The starting design was an 89-residue minibinder that laid its β-sheet across a helix and neighbouring loops of the target, a C2H2-type domain-containing protein from Mucoromycota.

Target sequence: MSSPLSTSDSQSPPSNLPPRVNSKVLACKWDGCSETFIILKDLVSHLHDDHVGRKKANYTCEWASCPRKGATQTSRFALITHLRSHTGEKPYDCKVPEHKNRFPN

Starting binder: QPEISSDTFKVKLPNGEEIEIEINTMRTDTTVIVYIEIDFPNGGIIELIFTAKGIIRVEISYGDGRTIEFETDDPAEVFSIIYKIILKQ

The binder's Ile4, Asn24, Met26 and Tyr35 gathered around Phe77 on the target helix, while its Glu37 and Glu47 formed salt bridges with the target's Arg54 and Arg76. Binder Ile33 and Ile49 lay against the target's Tyr92, and binder Phe70 and Ile81 against its Phe103. All structures and binding effects here were computed, not measured. Each mutant was built from and compared with the reference, the best design up to that point.

## Mutant 1

Leucine in place of the binder's Ile4, with valine in place of Glu71, made a poorer predicted binder. Ile4, on the first strand, had rested against the target's Phe77, Ala78 and Thr81; Glu71 had only grazed the target. The mutant could not be placed reliably, so its contacts were unknown. Leucine branches differently from isoleucine and may have fitted this patch less well.

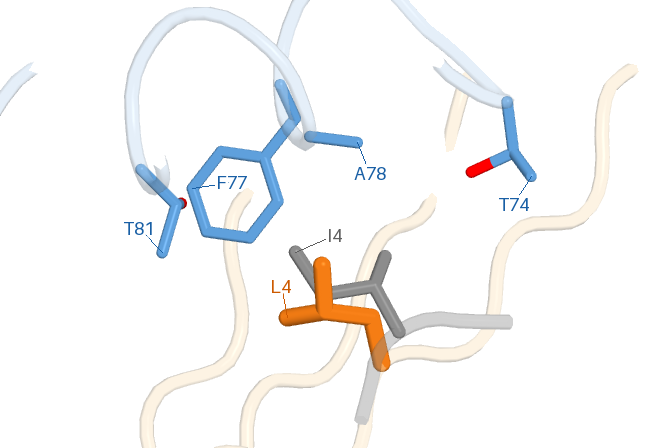
Leucine in place of Ile4 near the target's Phe77, Ala78 and Thr81, with the old side chain gray, the new one orange and target residues blue. These views use one predicted model apiece and draw its polar contacts as dashes; the text goes by what most predictions agree on, which may be fewer bonds.

## Mutant 2

With proline in place of Glu47, arginine in place of Glu69 and leucine in place of Phe70, the modelled interface deteriorated, and no dependable pose emerged. Proline removed the charge that had paired with the target's Arg54 and Arg76, and it tends to disrupt strands. Leucine removed the ring that had met target Phe103. Either could have mattered.

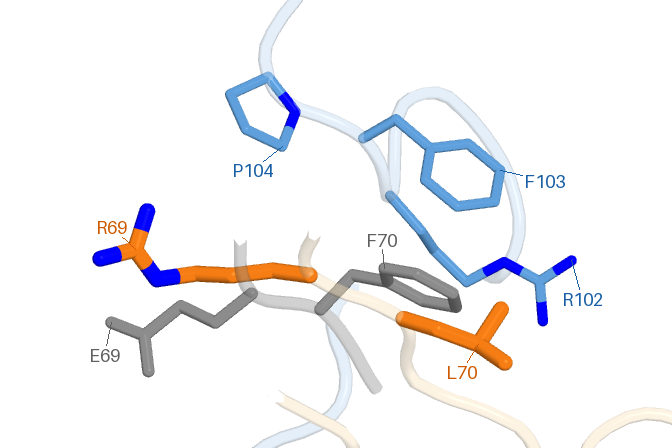
Leucine in place of Phe70 and arginine in place of Glu69, overlaid on the earlier pose near the target's Arg102, Phe103 and Pro104.

## Mutant 3

Leucine in place of Ser6, alanine in place of Ile33, threonine in place of Glu37 and lysine in place of Glu71 were together expected to reduce affinity. The pose became uncertain. Ser6 and Glu71 had been peripheral, so the likelier costs lay on the third strand: less bulk against target Tyr92, and one acid fewer for target Arg54 and Arg76.

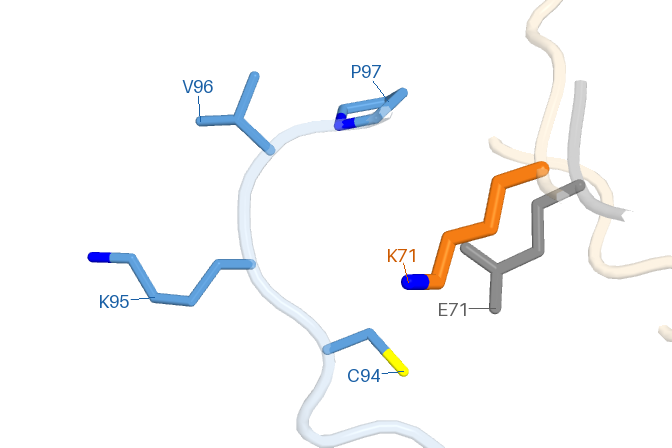
Lysine in place of Glu71 near the target's Cys94, Lys95, Val96 and Pro97.

## Mutant 4

Glutamate in place of Thr28 and tryptophan in place of Ile45 improved the modelled interface, and this mutant became the reference. Position 28 had no stable contact before or after. Trp45, on the fourth strand, lay against target Arg54 as isoleucine had, and its broad ring plausibly suited the arginine's flat, charged end better.

The binder also shifted. Its Pro2 left target Thr81, but Ser6 gained a hydrogen bond to target Ser75, Asp39 a salt bridge to Arg54, and the Phe40 backbone a hydrogen bond to Lys55.

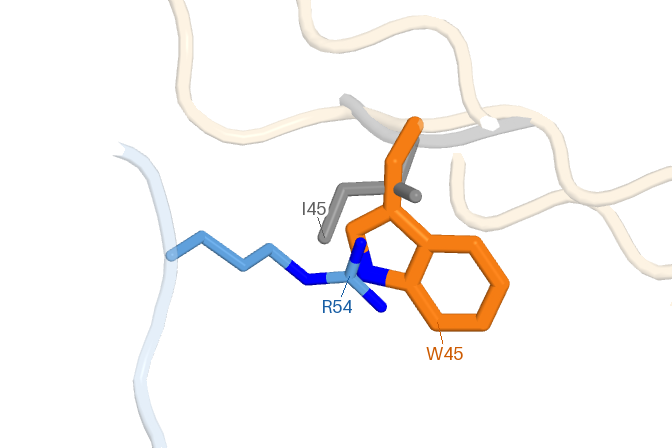
Tryptophan in place of Ile45 beside the target's Arg54, with the old binder overlaid on the new pose.

## Mutant 5

Arginine in place of Ser6 and proline in place of Ile55 left the binder less likely to bind, by the model. Serine's hydrogen bond to target Ser75 gave way to a glancing contact, and as the pose moved, binder Ile4 lost target Ala78. Neither residue at position 55 touched the target consistently, though proline may have distorted the fifth strand.

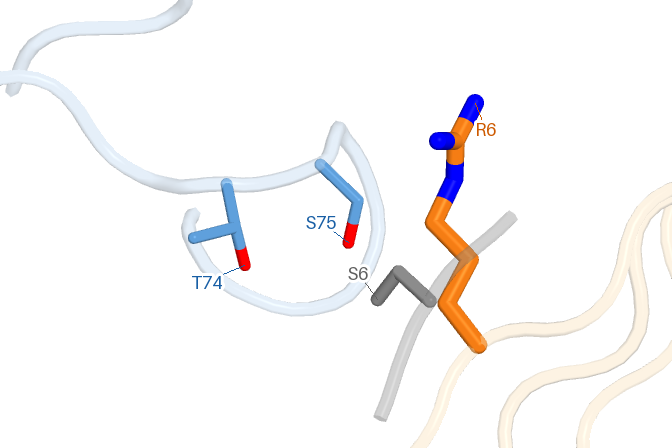
Arginine in place of Ser6 near the target's Thr74 and Ser75.

## Mutant 6

Glutamine in place of both Glu20 and Asn24, with threonine in place of Met26, gave a far poorer predicted binder that could not be positioned with confidence. On the second strand, Asn24 had hydrogen-bonded to target Ser75 and touched Phe77, while Met26 had reached both Phe77 and Tyr92. Short, polar threonine probably covered those rings poorly, although its effect was not isolated.

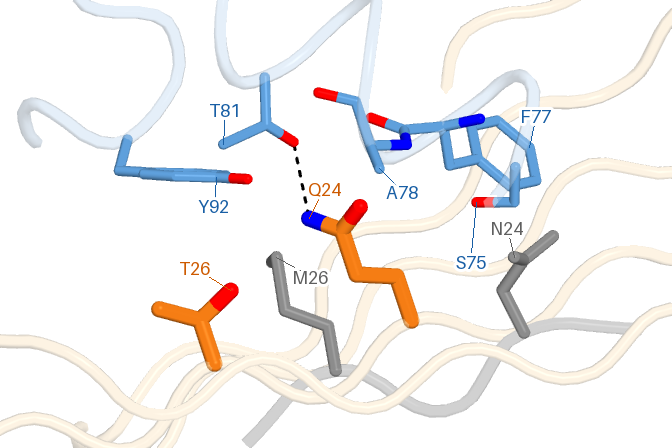
Glutamine in place of Asn24 and threonine in place of Met26 near the target's Ser75, Phe77 and Tyr92.

## Mutant 7

Lysine in place of Glu20 and phenylalanine in place of Asp39 were expected to reduce affinity sharply. No reliable pose was found. Asp39 had paired with target Arg54 and leaned on Lys55, which Glu20 had brushed. Exchanging two acids for a positive charge and a bulky ring probably suited this basic loop badly.

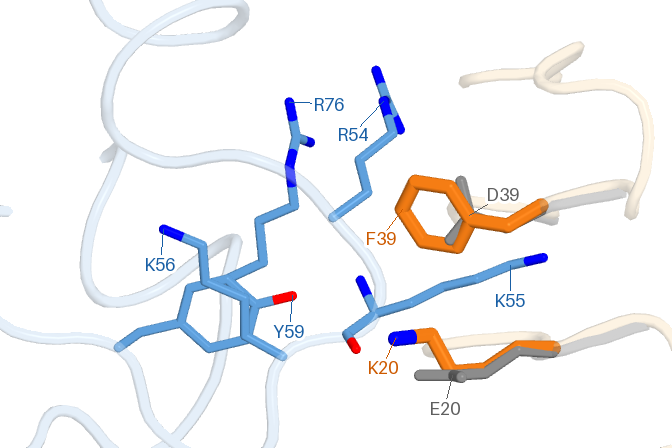
Phenylalanine in place of Asp39 and lysine in place of Glu20, overlaid on the earlier pose near the target's Arg54, Lys55 and Lys56.

## Mutant 8

The modelled interface deteriorated with leucine in place of Met26, threonine in place of Ile33, aspartate in place of Glu47 and histidine in place of Arg57. In the shifted pose, Leu26 kept target Phe77, but positions 26 and 33 both lost Tyr92. Asp47 held target Arg54 without Arg76. His57 met Tyr92, giving up arginine's hydrogen bond to the target's Pro91 backbone and its like-charge approach to Lys95. Thinner cover on Tyr92 was one possible cost.

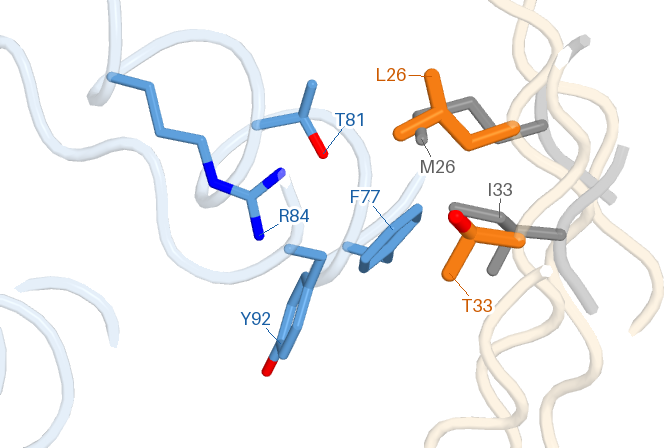
Leucine in place of Met26 and threonine in place of Ile33 near the target's Phe77, Thr81 and Tyr92.

## Mutant 9

Leucine in place of Ile4, this time with aspartate in place of Glu71, made binding much less likely, by the model, and left the pose unresolved. Glu71 had no lasting contact in the reference, whereas Ile4 touched target Phe77, Ala78 and Thr81. This added to the suspicion that isoleucine's shape mattered, though position 71 had changed both times.

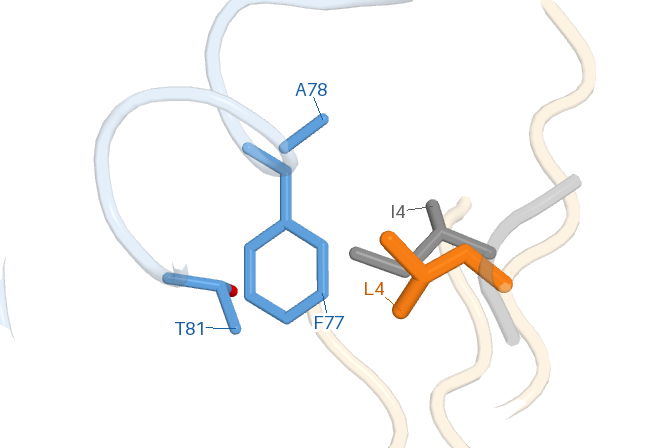
Leucine in place of Ile4 beside the target's Phe77, Ala78 and Thr81.

## Mutant 10

Asparagine in place of Asp39 and aspartate in place of Glu69 left predicted affinity about the same, and the reference was kept. Asn39 stayed against target Lys55 but lost the salt bridge to Arg54, and the shorter Asp69 lost glutamate's bridge to target Lys41. Both bridges appeared dispensable, so mutant 7 had probably suffered from more than the loss of Asp39's charge.

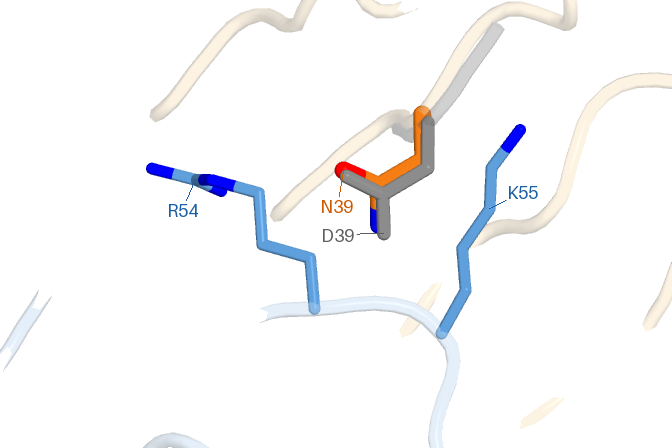
Asparagine in place of Asp39 beside the target's Arg54 and Lys55.

## Mutant 11

Arginine in place of Thr8, aspartate in place of Glu47, alanine in place of Glu71 and arginine in place of Ala76 produced a better predicted binder, which became the reference. Arg8 and Ala71 only skimmed the target's Lys55 and Asn101, respectively, and the new arginine on the binder's helix made no stable contact. Asp47 kept target Arg54 but lost target Arg76. The pose shifted, and binder Asn24 lost its hydrogen bond to Ser75. These contacts did not explain the gain.

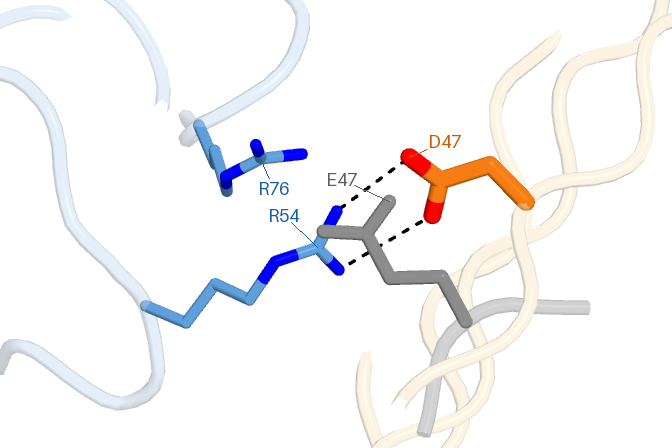
Aspartate in place of Glu47 near the target's Arg54 and Arg76.

## Mutant 12

With glutamine in place of Glu22 and threonine in place of Phe70, the modelled interface deteriorated greatly. Glu22 had hydrogen-bonded to the target's Phe77 backbone, where a carboxylate makes a good acceptor; glutamine merely brushed Ser75. Phe70 had rested on target Asn101, while threonine held nothing. The binder moved and its Arg57 lost the bond to Pro91. A restored bridge from Asp47 to target Arg76 evidently did not compensate.

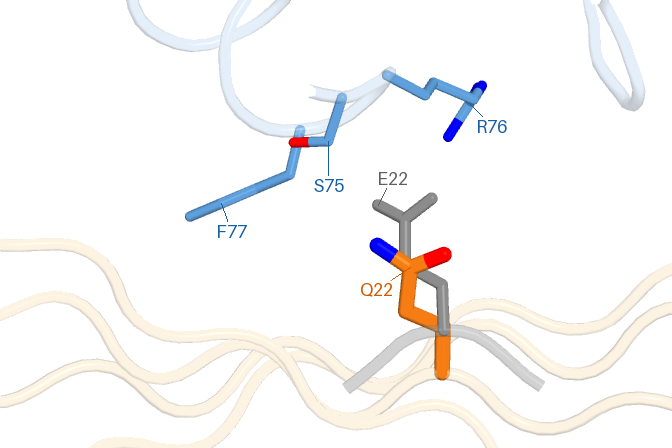
Glutamine in place of Glu22 near the target's Ser75, Arg76 and Phe77.

## Mutant 13

Leucine in place of Met26, serine in place of Ile49 and phenylalanine in place of Arg57 were expected to enhance affinity, and all three were carried forward. Leu26 kept target Phe77 and released Tyr92, but that tyrosine found other partners. Ser49 stayed against it and added a hydrogen bond, Phe57 traded the Pro91 bond for contact with it, and binder Thr51 joined in. An aromatic neighbour and a polar partner plausibly suited tyrosine's mixed character. Leu26 and Asp47 had now both appeared in improved designs, pointing to Thr33 or His57 as the problem in mutant 8.

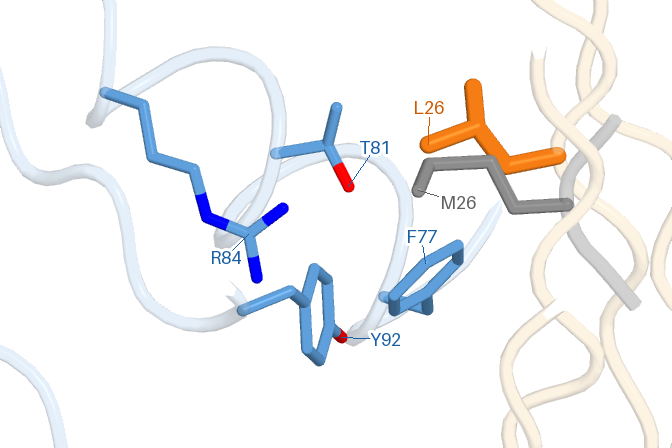
Leucine in place of Met26 near the target's Phe77, Thr81 and Tyr92.

## Mutant 14

Tyrosine in place of Glu37, aspartate in place of Trp45 and histidine in place of Phe57 made the binder far less likely to bind, by the model. Its placement was uncertain. The changes removed the acid bridging target Arg54 and Arg76, the tryptophan against Arg54 and the phenyl ring against Tyr92. The new acid at position 45 apparently could not make up for them.

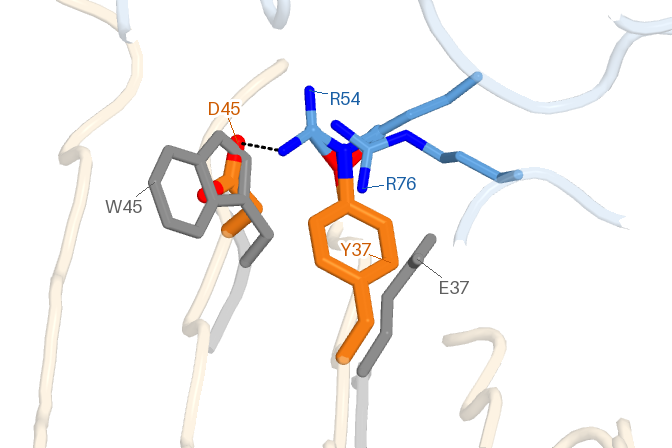
Tyrosine in place of Glu37 and aspartate in place of Trp45 near the target's Arg54 and Arg76.

## Mutant 15

Threonine in place of Glu3 and serine in place of Thr31 left the modelled interface essentially as good as before, so the reference stood. Neither position engaged the target steadily in either design. Binder Thr51 lost touch with target Tyr92, suggesting that this contact contributed little.

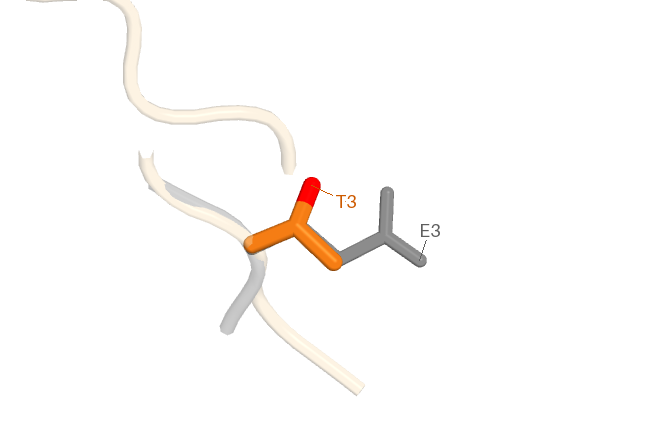
Threonine in place of Glu3, with no target residue close enough to be drawn.

## Mutant 16

A much poorer predicted binder came from tyrosine in place of Leu26 and leucine in place of Phe70. Tyr26 reached target Thr81 and Tyr92 as well as Phe77, but Leu70 lost Phe103. As the pose shifted, binder Ile56 met Tyr92 and Ser49 stopped resting on it, Glu20 left Lys55, and Glu22 lost its bond to the Phe77 backbone. The larger tyrosine may have displaced the sheet, or the loss of Phe70 may have loosened its edge.

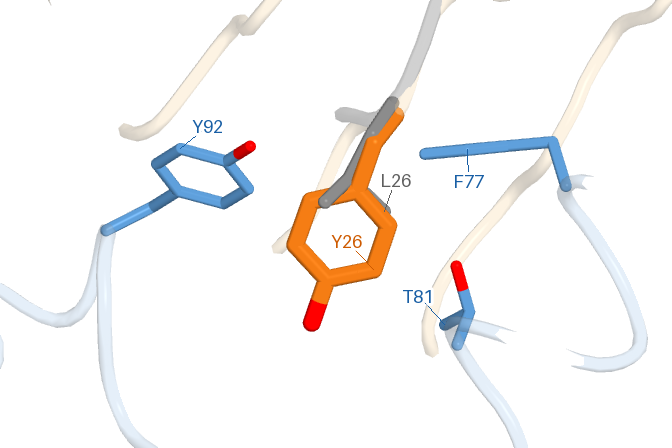
Tyrosine in place of Leu26 near the target's Phe77, Thr81 and Tyr92, with the old binder overlaid on the new pose.

## Mutant 17

Methionine in place of Arg8, phenylalanine in place of Tyr35, tyrosine in place of Phe57 and aspartate in place of the binder's Glu77 were expected to reduce affinity. Phe35 still met target Phe77 but lacked the hydroxyl that had bonded to target Arg76. Tyr57 stayed on Tyr92, while binder positions 8 and 77 lost only faint contacts. Glu20 and Glu22 again lost their holds on target Lys55 and the Phe77 backbone. The missing hydrogen bonds were a plausible cause.

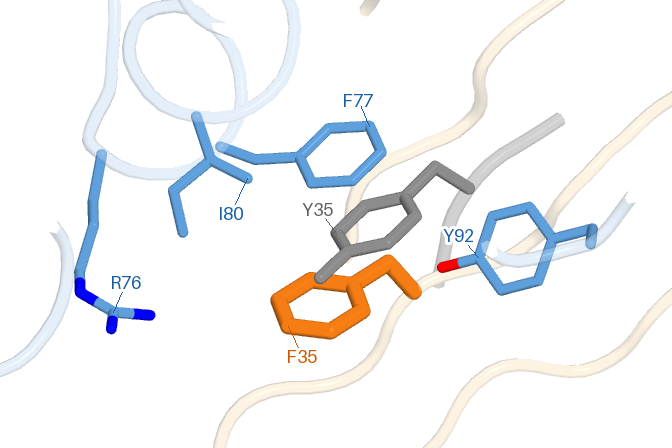
Phenylalanine in place of Tyr35 near the target's Arg76, Phe77, Ile80 and Tyr92.

## The final design and what the target favors

The best design was mutant 13, which combined its own changes with those of mutants 4 and 11. It was a far better predicted binder than the start, with a confidently modelled interface.

Final binder: QPEISSDRFKVKLPNGEEIEIEINTLREDTTVIVYIEIDFPNGGWIDLSFTAKGIIFVEISYGDGRTIEFATDDPREVFSIIYKIILKQ

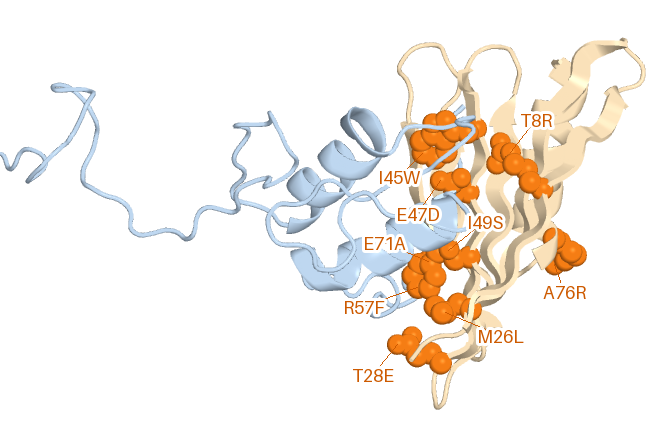
The final complex, with the target pale blue, the binder pale orange and side chains that differ from the start as orange spheres.

Because changes always came in groups, the preferences at single positions remain inferences. Around the target's Phe77, the predictions favored binder Ile4, a medium-sized hydrophobic residue such as leucine at 26, and Tyr35, whose hydroxyl also reached target Arg76. Ser6 and Glu22 supplied hydrogen bonds to target Ser75 and the Phe77 backbone.

At the target's Arg54 and Arg76, they favored Glu37 bridging both, an acid at 47 and tryptophan at 45 against Arg54. Beside target Lys55, either aspartate or asparagine served at binder position 39. Target Tyr92 was best met by hydrophobic Ile33, a small hydrogen-bonding serine at 49 and phenylalanine at 57. Binder Phe70 and Ile81 covered target Phe103, and every mutant that replaced Phe70 fared worse.

The predictions argued against proline in the strands, leucine at 4, threonine or tyrosine at 26, smaller residues at 33 or 70, histidine at 57, and the loss of Glu37. They also disfavored lysine at 20 combined with a bulky ring at 39, facing the target's basic loop.